The target is protein-tyrosine sulfotransferase from Caenorhabditis.

Target sequence: MIRDARAVIHSMIERKVPVAGYNTSDEQSMFVKWNQEIRKMLFQCNNAPGQCIKVYYERLIQKPEEEIQRITNFLDLQYSQQMLHHHELIGAEVDLNDQEFSASQVKNSINTKALTSWFDCFSEDTLRKLDDAAPFLSILGYDTSSSKPDYSMFADDDFYQFRNFYS

Starting binder: SLSEYERLYILLNEFGEDGSAITLRADLKTGKAYASFIDPDGPDDDVAAEVEGDTFIEALEKLKAQ

Co-folded model of the target and the binder:
Amino acid sequence: MIRDARAVIHSMIERKVPVAGYNTSDEQSMFVKWNQEIRKMLFQCNNAPGQCIKVYYERLIQKPEEEIQRITNFLDLQYSQQMLHHHELIGAEVDLNDQEFSASQVKNSINTKALTSWFDCFSEDTLRKLDDAAPFLSILGYDTSSSKPDYSMFADDDFYQFRNFYS
Amino acid sequence: SLSEYERLYILLNEFGEDGSAITLRADLKTGKAYASFIDPDGPDDDVAAEVEGDTFIEALEKLKAQ
């Protein structure tokens, strides 16, 4: 799962829970560590072609039904491949669950404040150095030039259509 | 009770709120599911913690309990 480093680091600092490898008294080092973490996740994903799906937190909370459907379809295809491998089923149909996603309970629990709660929490010096500390942040499609980026682009219906790196 | 889809969303959202980097994979030979945290300081192919489950939901629940 991918999330804006600024939001992740703000959450770590605000929760005051120790996180291995992170020093909450040095903001710059936290962005560097986040970049190392995301690079490893992408490396492991790229070495498992067809067995990895990238999920943006910003899209998950804005479009929960669509993202959960995308994830469950991916997971069901992985299990179907396992069954074909073991049983060699010729012309086997993929058993896709037609279960309707009950969004009403999920939408009531959605905390969209998590997208923007980090606004105004970092110094200008930290934000100015962001691309140096965490180059993958802009590579993954986040607006690092703004201190208050607009996350609505992650909810676009065509979000995955022109984003080969992000799917 | 909650549907399987609602349980999956709740688990993923909780990891996302915490800012946790997690991976999910399946072993095609055994049919087991695995969930893990990323170790930023280890080798590129290593993980901080890995748990096994019969389903992705079970693996995620075990990882959350770490």

All structures and outcomes here come from computation, and none has been measured.

## Design 1

The Leu12→Tyr/Lys29→Gly/Asp44→Glu variant is predicted to bind far less tightly than the starting binder, our initial running best. Originally, Leu12 in the binder's first helix rests on target Met1, while loop residue Asp44 forms a salt bridge with target Arg39 and lies against Phe43. Binder Lys29 has no steady partner. The variant cannot be placed reliably on the target, so its contacts are unknown and no single mutation can be blamed.

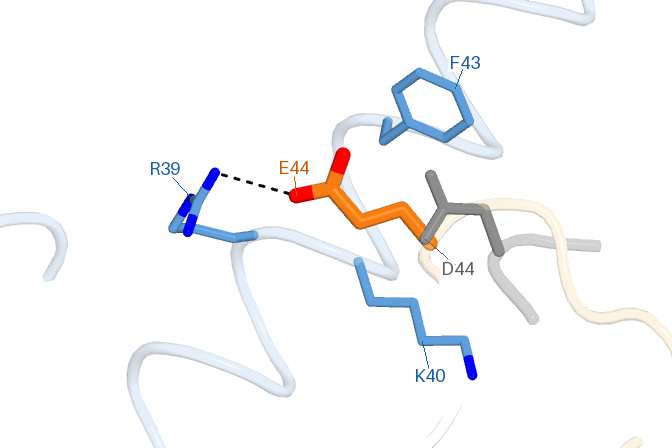
Asp44→Glu near target Arg39, Lys40 and Phe43, with the old side chain gray, the new one orange and target residues blue. These views use one predicted model apiece and draw its polar contacts as dashes; the text follows the consensus of the predictions, so the two can differ.

## Design 2

Incorporating Leu8→Gly is expected to reduce affinity. The leucine, in the first helix, packs against target Ile68, which glycine hardly reaches. The salt bridge from binder Asp18 to target Arg15 also disappears. Lost hydrophobic contact is a likely cause, and glycine's flexibility may also weaken the helix.

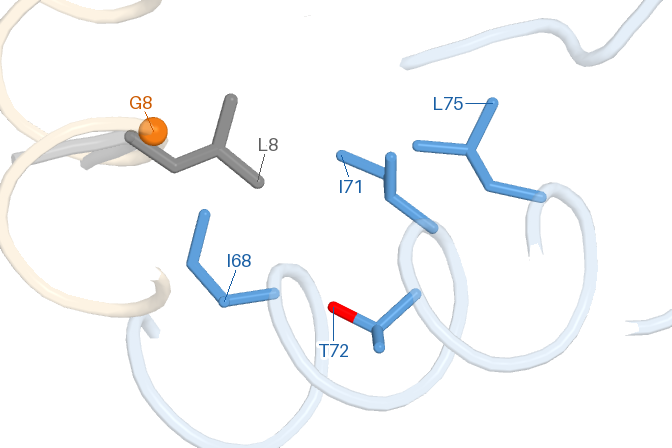
Leu8→Gly beside target Ile68, Ile71, Thr72 and Leu75.

## Design 3

The binder with Leu2→Met is predicted to bind about as avidly as the running best. This N-terminal leucine only grazes target Gln105, and methionine finds no lasting contact, so there seems little to lose. Leu2 stays.

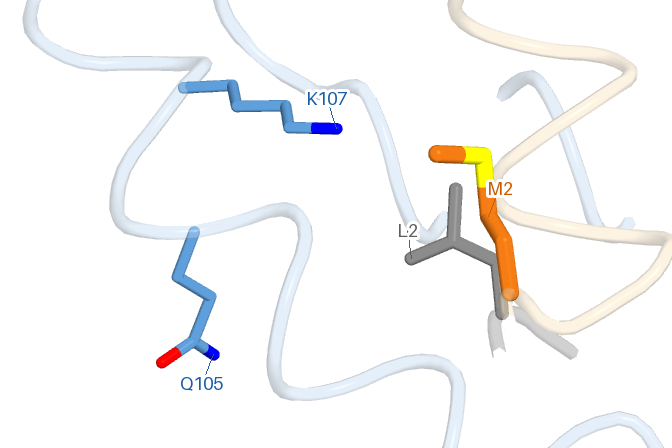
Leu2→Met near target Gln105 and Lys107.

## Design 4

Against the running best, the Tyr5→Val/Tyr9→Arg/Asp39→Tyr variant's predicted binding is worse. In the binder's first helix, Tyr5 covers target Ile68, Thr72, Gln99 and Phe101, and Tyr9 covers target Leu60, Pro64, Ile68 and Val106. The backbone of binder loop residue Asp39 hydrogen-bonds to target Lys40. Replacing two rings with a small side chain and a charged one plausibly suits this largely nonpolar surface poorly, but the variant yields no dependable pose to check.

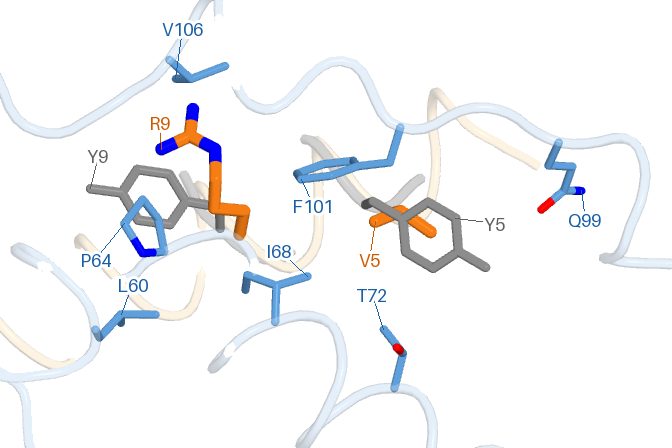
Tyr9→Arg and Tyr5→Val with target Leu60, Pro64, Ile68, Phe101 and their neighbours.

## Design 5

The Ala33→Val variant is modelled to bind about as well as the running best. Alanine, on the binder's second strand, brushes target Tyr79, whereas valine has no consistent contact. Binder Tyr5 also leaves target Ile68, at no evident net cost. The mutation is not kept.

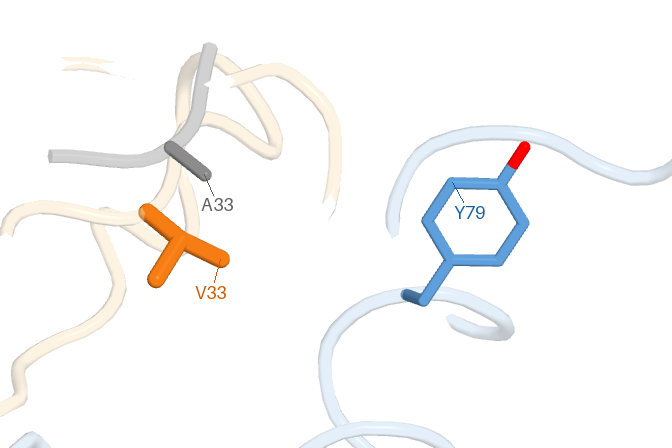
Ala33→Val near target Tyr79.

## Design 6

Incorporating Leu8→Trp/Leu28→Ser/Asp46→Leu is expected to leave affinity about unchanged. Tryptophan extends the helix's contact from target Ile68 to Thr72 and Leu75. In the binder's loops, Ser28 gives up most of the contact with target Gln82, and Leu46 loses a backbone hydrogen bond to target Gln44. The binder also shifts on the target. Gains and losses may cancel, and nothing is carried forward.

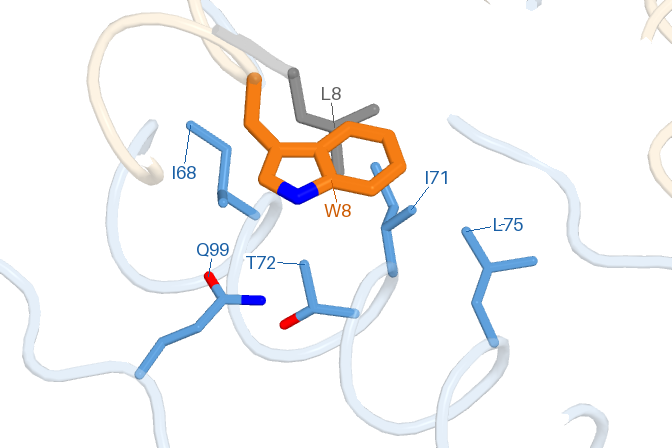
Leu8→Trp with target Ile68, Ile71, Thr72, Leu75 and Gln99.

## Design 7

The binder with Gly19→Leu/Lys29→Gln/Gly42→Ile is predicted to bind less avidly than the running best. All three sit in loops. Leu19 settles against target Val8 and Gln29 skims target His86, but Ile42 loses glycine's backbone hydrogen bond to target Lys40. Binder Ile38 also comes off target Glu37 and Met41. A branched side chain at 42 may distort that loop, although this design does not isolate it.

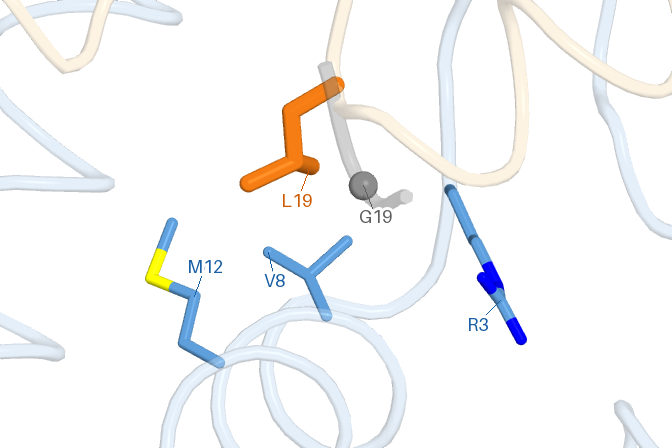
Gly19→Leu near target Arg3, Val8 and Met12.

## Design 8

The Gly19→Phe variant's computed binding is roughly equivalent to that of the running best. Glycine lies at the edge of target Arg3, Val8 and Met12, while the new ring reaches target Val19. The binder's N-terminal region gains contacts, but its Leu12 leaves target Met1. A large residue can apparently fit here without a net benefit, and Gly19 stays.

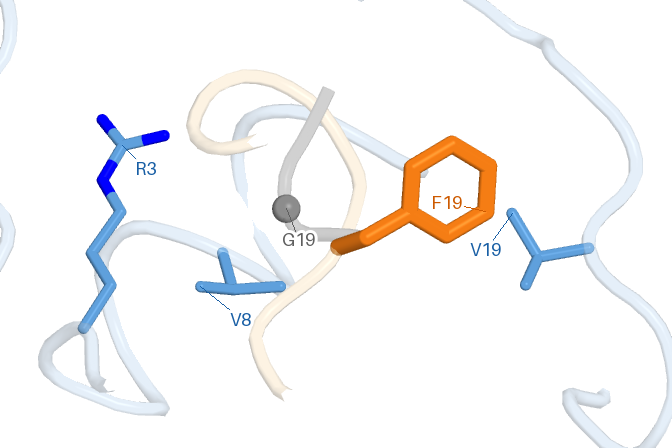
Gly19→Phe near target Arg3, Val8 and Val19.

## Design 9

The Asp44→Ala variant is predicted to bind less tightly than the running best. Alanine preserves this loop position's packing on target Phe43 and its backbone hydrogen bond to target Gln44, but cannot form the salt bridge to target Arg39. That suggests the charge matters, though binder Pro40 also loses touch with target Lys33.

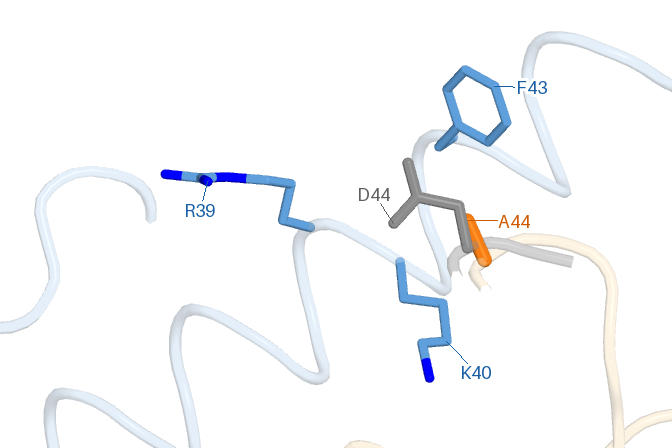
Asp44→Ala beside target Arg39, Lys40 and Phe43.

## Design 10

Incorporating Leu2→Asp is not expected to alter affinity appreciably. A glancing contact with target Gln105 gives way to equally faint ones with target Gln99 and Glu100. The position looks peripheral in this background, and the starting binder remains the running best.

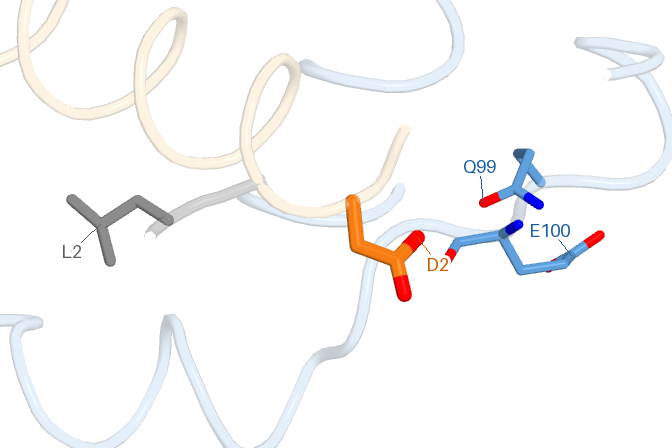
Leu2→Asp near target Gln99 and Glu100, with the old binder laid onto the new pose.

## Design 11

The binder with Lys29→Arg/Ile38→Ser/Asp39→Arg is modelled to bind less avidly than the running best. Binder Ile38 lies across target Glu37, Lys40 and Met41, and the small, polar serine loses all of that packing. Arg39 in the binder drops the backbone hydrogen bond to target Lys40, while position 29 stays out of contact. The salt bridge from binder Asp44 to target Arg39 goes too, suggesting that the whole loop loosens.

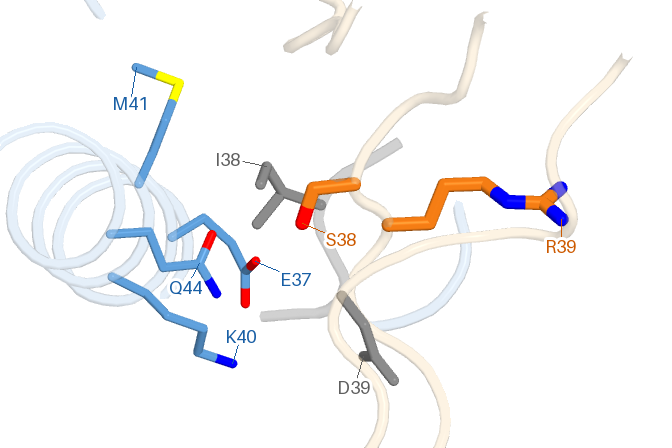
Ile38→Ser and Asp39→Arg with target Glu37, Lys40, Met41 and Gln44.

## Design 12

Compared with the running best, the Tyr5→His variant's predicted binding is better. Histidine keeps the helix packed against target Ile68, Thr72, Gln99 and Phe101, and adds a hydrogen bond to the Gln99 backbone. Nearby, binder Ser3 and Glu6 bond to the backbones of target Glu100 and Ser102, and binder Leu2 settles onto target Gln105. A compact ring with polar nitrogens seems to suit this boundary between nonpolar side chains and exposed backbone. His5 is carried forward.

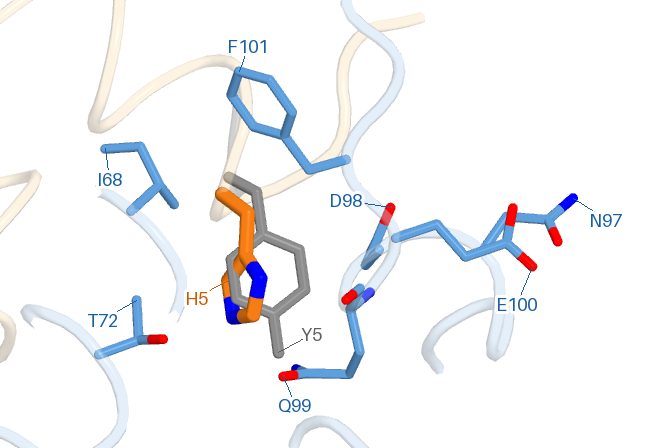
Tyr5→His with target Ile68, Thr72 and Asn97 through Phe101.

## Design 13

The Glu6→Thr/Tyr9→Val/Asp45→Glu variant is expected to bind less tightly than the running best, which now contains His5. Valine retains target Ile68 and Val106 but loses the rest of tyrosine's reach, including target Leu60, Pro64, Phe101 and Ile110. Binder Thr6 still bonds to target Ser102 but leaves Phe101 and Gln105, and loop residue Glu45 picks up target Phe43. Thinner coverage of the hydrophobic patch probably outweighs the gains.

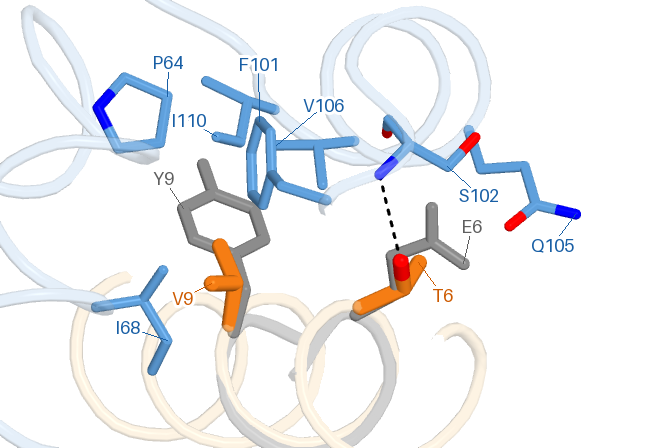
Tyr9→Val and Glu6→Thr with target residues including Ile68, Phe101, Ser102 and Val106.

## Design 14

Incorporating Leu2→Glu is predicted to reduce affinity. Leucine now packs on target Gln105, and glutamate holds no steady contact. The bonds from binder Ser3 and Glu6 to the target backbone vanish as well. Aspartate was tolerated here earlier, so the position may matter more once the N-terminus is engaged, although the two acids were not compared in the same background.

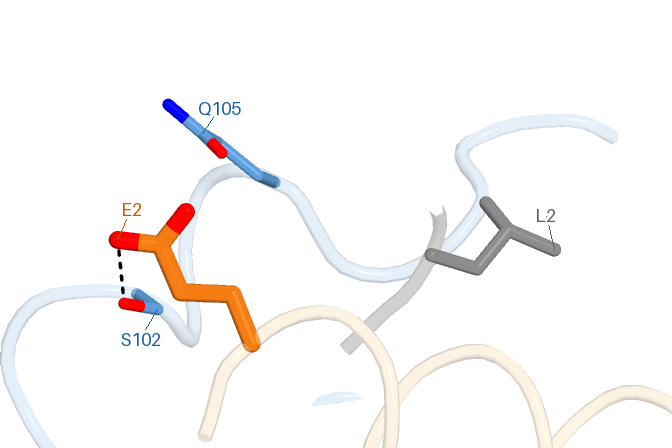
Leu2→Glu near target Ser102 and Gln105, with the old binder superimposed on the new pose.

## Design 15

The binder with Asn13→Glu/Gly19→Asp/Gly31→Asp is expected to bind less avidly than the running best. Helix residue Asn13 hydrogen-bonds to target Tyr57 and the Ser109 backbone. Glutamate, which lacks the amide's donor group, keeps only the Tyr57 bond. Binder Asp19 brings a charge against nonpolar target Val8 and Met12, while strand residue Asp31 only skirts target Gln82. Either the missing bond or the poorly matched charge could contribute.

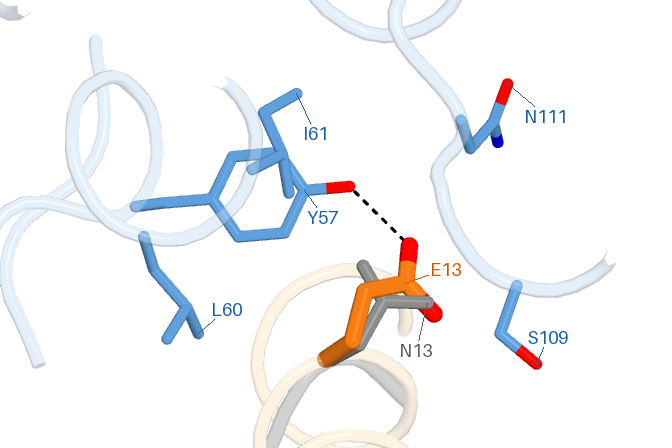
Asn13→Glu with target Tyr57, Leu60, Ile61, Ser109 and Asn111.

## Design 16

Set against the running best, the Tyr9→Phe/Asp46→Glu/Ile57→Thr variant's computed binding is far better. Phenylalanine keeps the ring against target Leu60, Pro64, Ile68, Phe101, Val106 and Ile110, giving up tyrosine's packing and hydrogen bond at target Ser109. Binder Glu46 retains the backbone bond to target Gln44, and position 57, in the second helix, has no stable contact before or after.

Elsewhere, binder Glu4 engages target Asp98 and binder Leu12 reaches target Leu60, while binder Asn13 loses its bond to target Tyr57. A purely nonpolar ring may sit better in this patch, but the credit belongs to the set. All three mutations are carried forward.

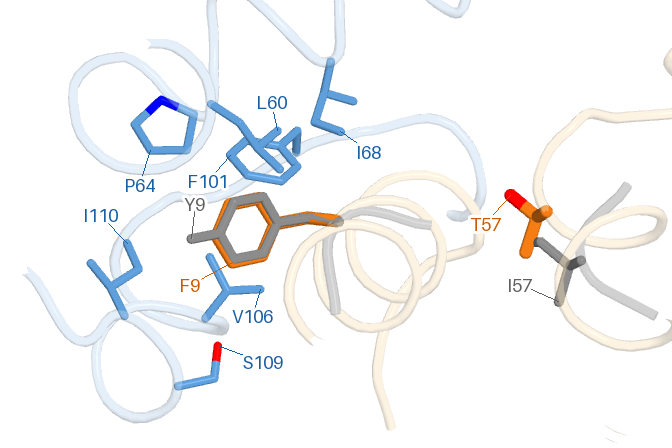
Tyr9→Phe and Ile57→Thr, with target residues including Leu60, Ile68, Phe101 and Ile110.

## Design 17

The Gly19→His variant is predicted to bind far less tightly than the new running best. Histidine only grazes target Val8, while binder Leu12 comes off target Met1 and Leu60, and binder Glu17 off target Tyr57. The damage seems to fall on the adjoining helix. Local contacts do not explain its size, especially as phenylalanine was tolerated here in the starting binder.

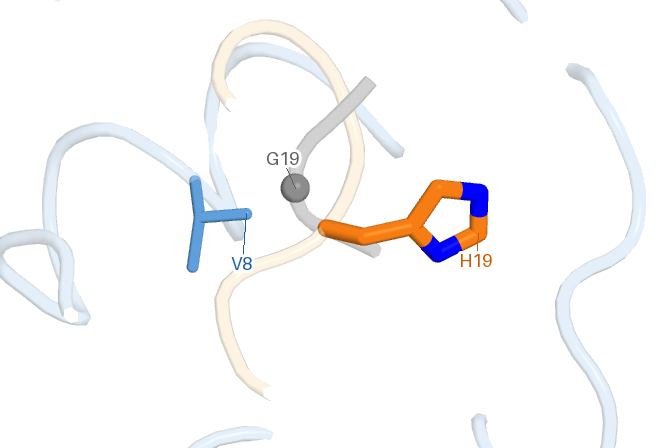
Gly19→His near target Val8.

## Design 18

Incorporating Gly19→His/Ala21→Met/Leu28→Ser is expected to lower affinity. Met21 extends alanine's loop contact with target Glu37 to target Trp34 and Ile38. However, His19 finds no steady partner, and Ser28 loses leucine's packing on target Gln78 and its backbone bond to target Gln82. Binder Leu8 and Leu12 also shed contacts, and the methionine apparently cannot make up the difference.

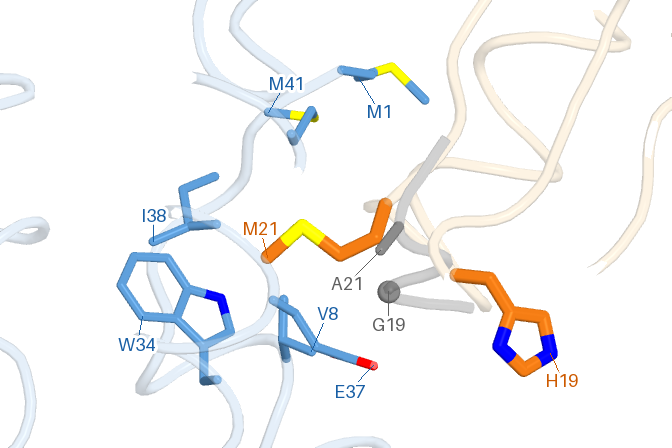
Ala21→Met and Gly19→His with target residues including Val8, Trp34, Glu37 and Ile38.

## Design 19

The binder with Gly16→Ala/Gly19→His/Ala21→Met is predicted to bind about as avidly as the running best. Ala16, late in the first helix, keeps the backbone bond to target Arg3 and adds packing on target Tyr57. His19 now hydrogen-bonds to target Ser11 and lies against Met12 and Arg15, while Met21 again reaches target Trp34, Glu37 and Ile38. Binder Glu17 loses its backbone bonds to the target. The accompanying mutations appear to offset histidine's cost, but with no net gain, none is kept.

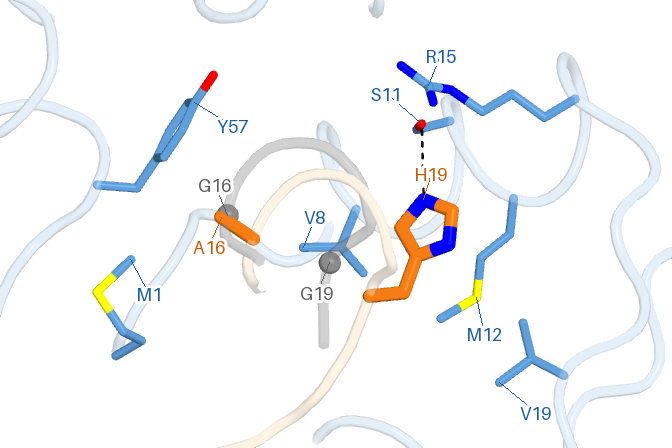
Gly19→His and Gly16→Ala with target residues including Ser11, Met12, Arg15 and Tyr57.

## What this target wants

The overall best is design 16, which carries Tyr5→His/Tyr9→Phe/Asp46→Glu/Ile57→Thr and is predicted to bind far better than the start, with a confidently modelled interface.

Final binder: SLSEHERLFILLNEFGEDGSAITLRADLKTGKAYASFIDPDGPDDEVAAEVEGDTFTEALEKLKAQ

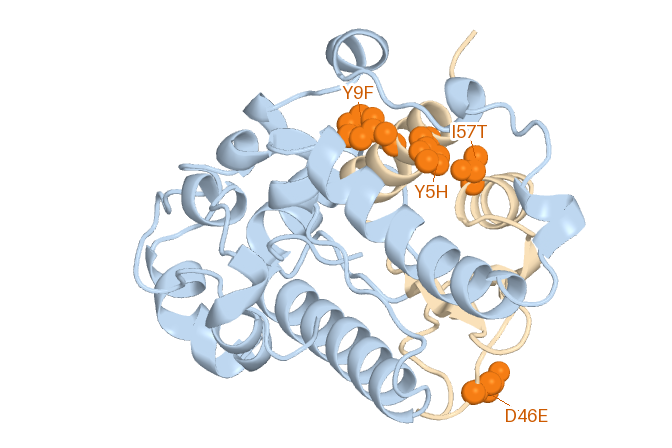
The final complex, with the target pale blue, the binder pale orange and side chains that differ from the start as orange spheres.

The predictions favor a first helix that covers the target's hydrophobic patch around Leu60, Ile68, Phe101 and Val106. On the binder, that means histidine at 5 to combine packing with a hydrogen bond to the target backbone, an aromatic ring at 9 (phenylalanine in the best combination), and substantial nonpolar side chains at 8 and 12. Binder Leu2, Ser3, Glu6 and Asn13 supply contacts around the rim.

They also favor preserving the binder loop in which Ile38 packs on target Glu37, Lys40 and Met41, and the acidic Asp41 and Asp44 pair with target Lys33 and Arg39. The binder's first strand adds backbone pairing with target Met1, Gln51 and Ile53, though no mutation tests it.

The predictions argue against glycine at binder position 8, removing the charge at 44, glutamate at 2 once His5 is present, and histidine at 19 on its own. Small or charged residues at 9, serine at 38 and isoleucine at 42 also look unfavorable, though they appear only in combinations. Extra contacts from a larger side chain tend not to improve predicted binding when established ones are lost elsewhere.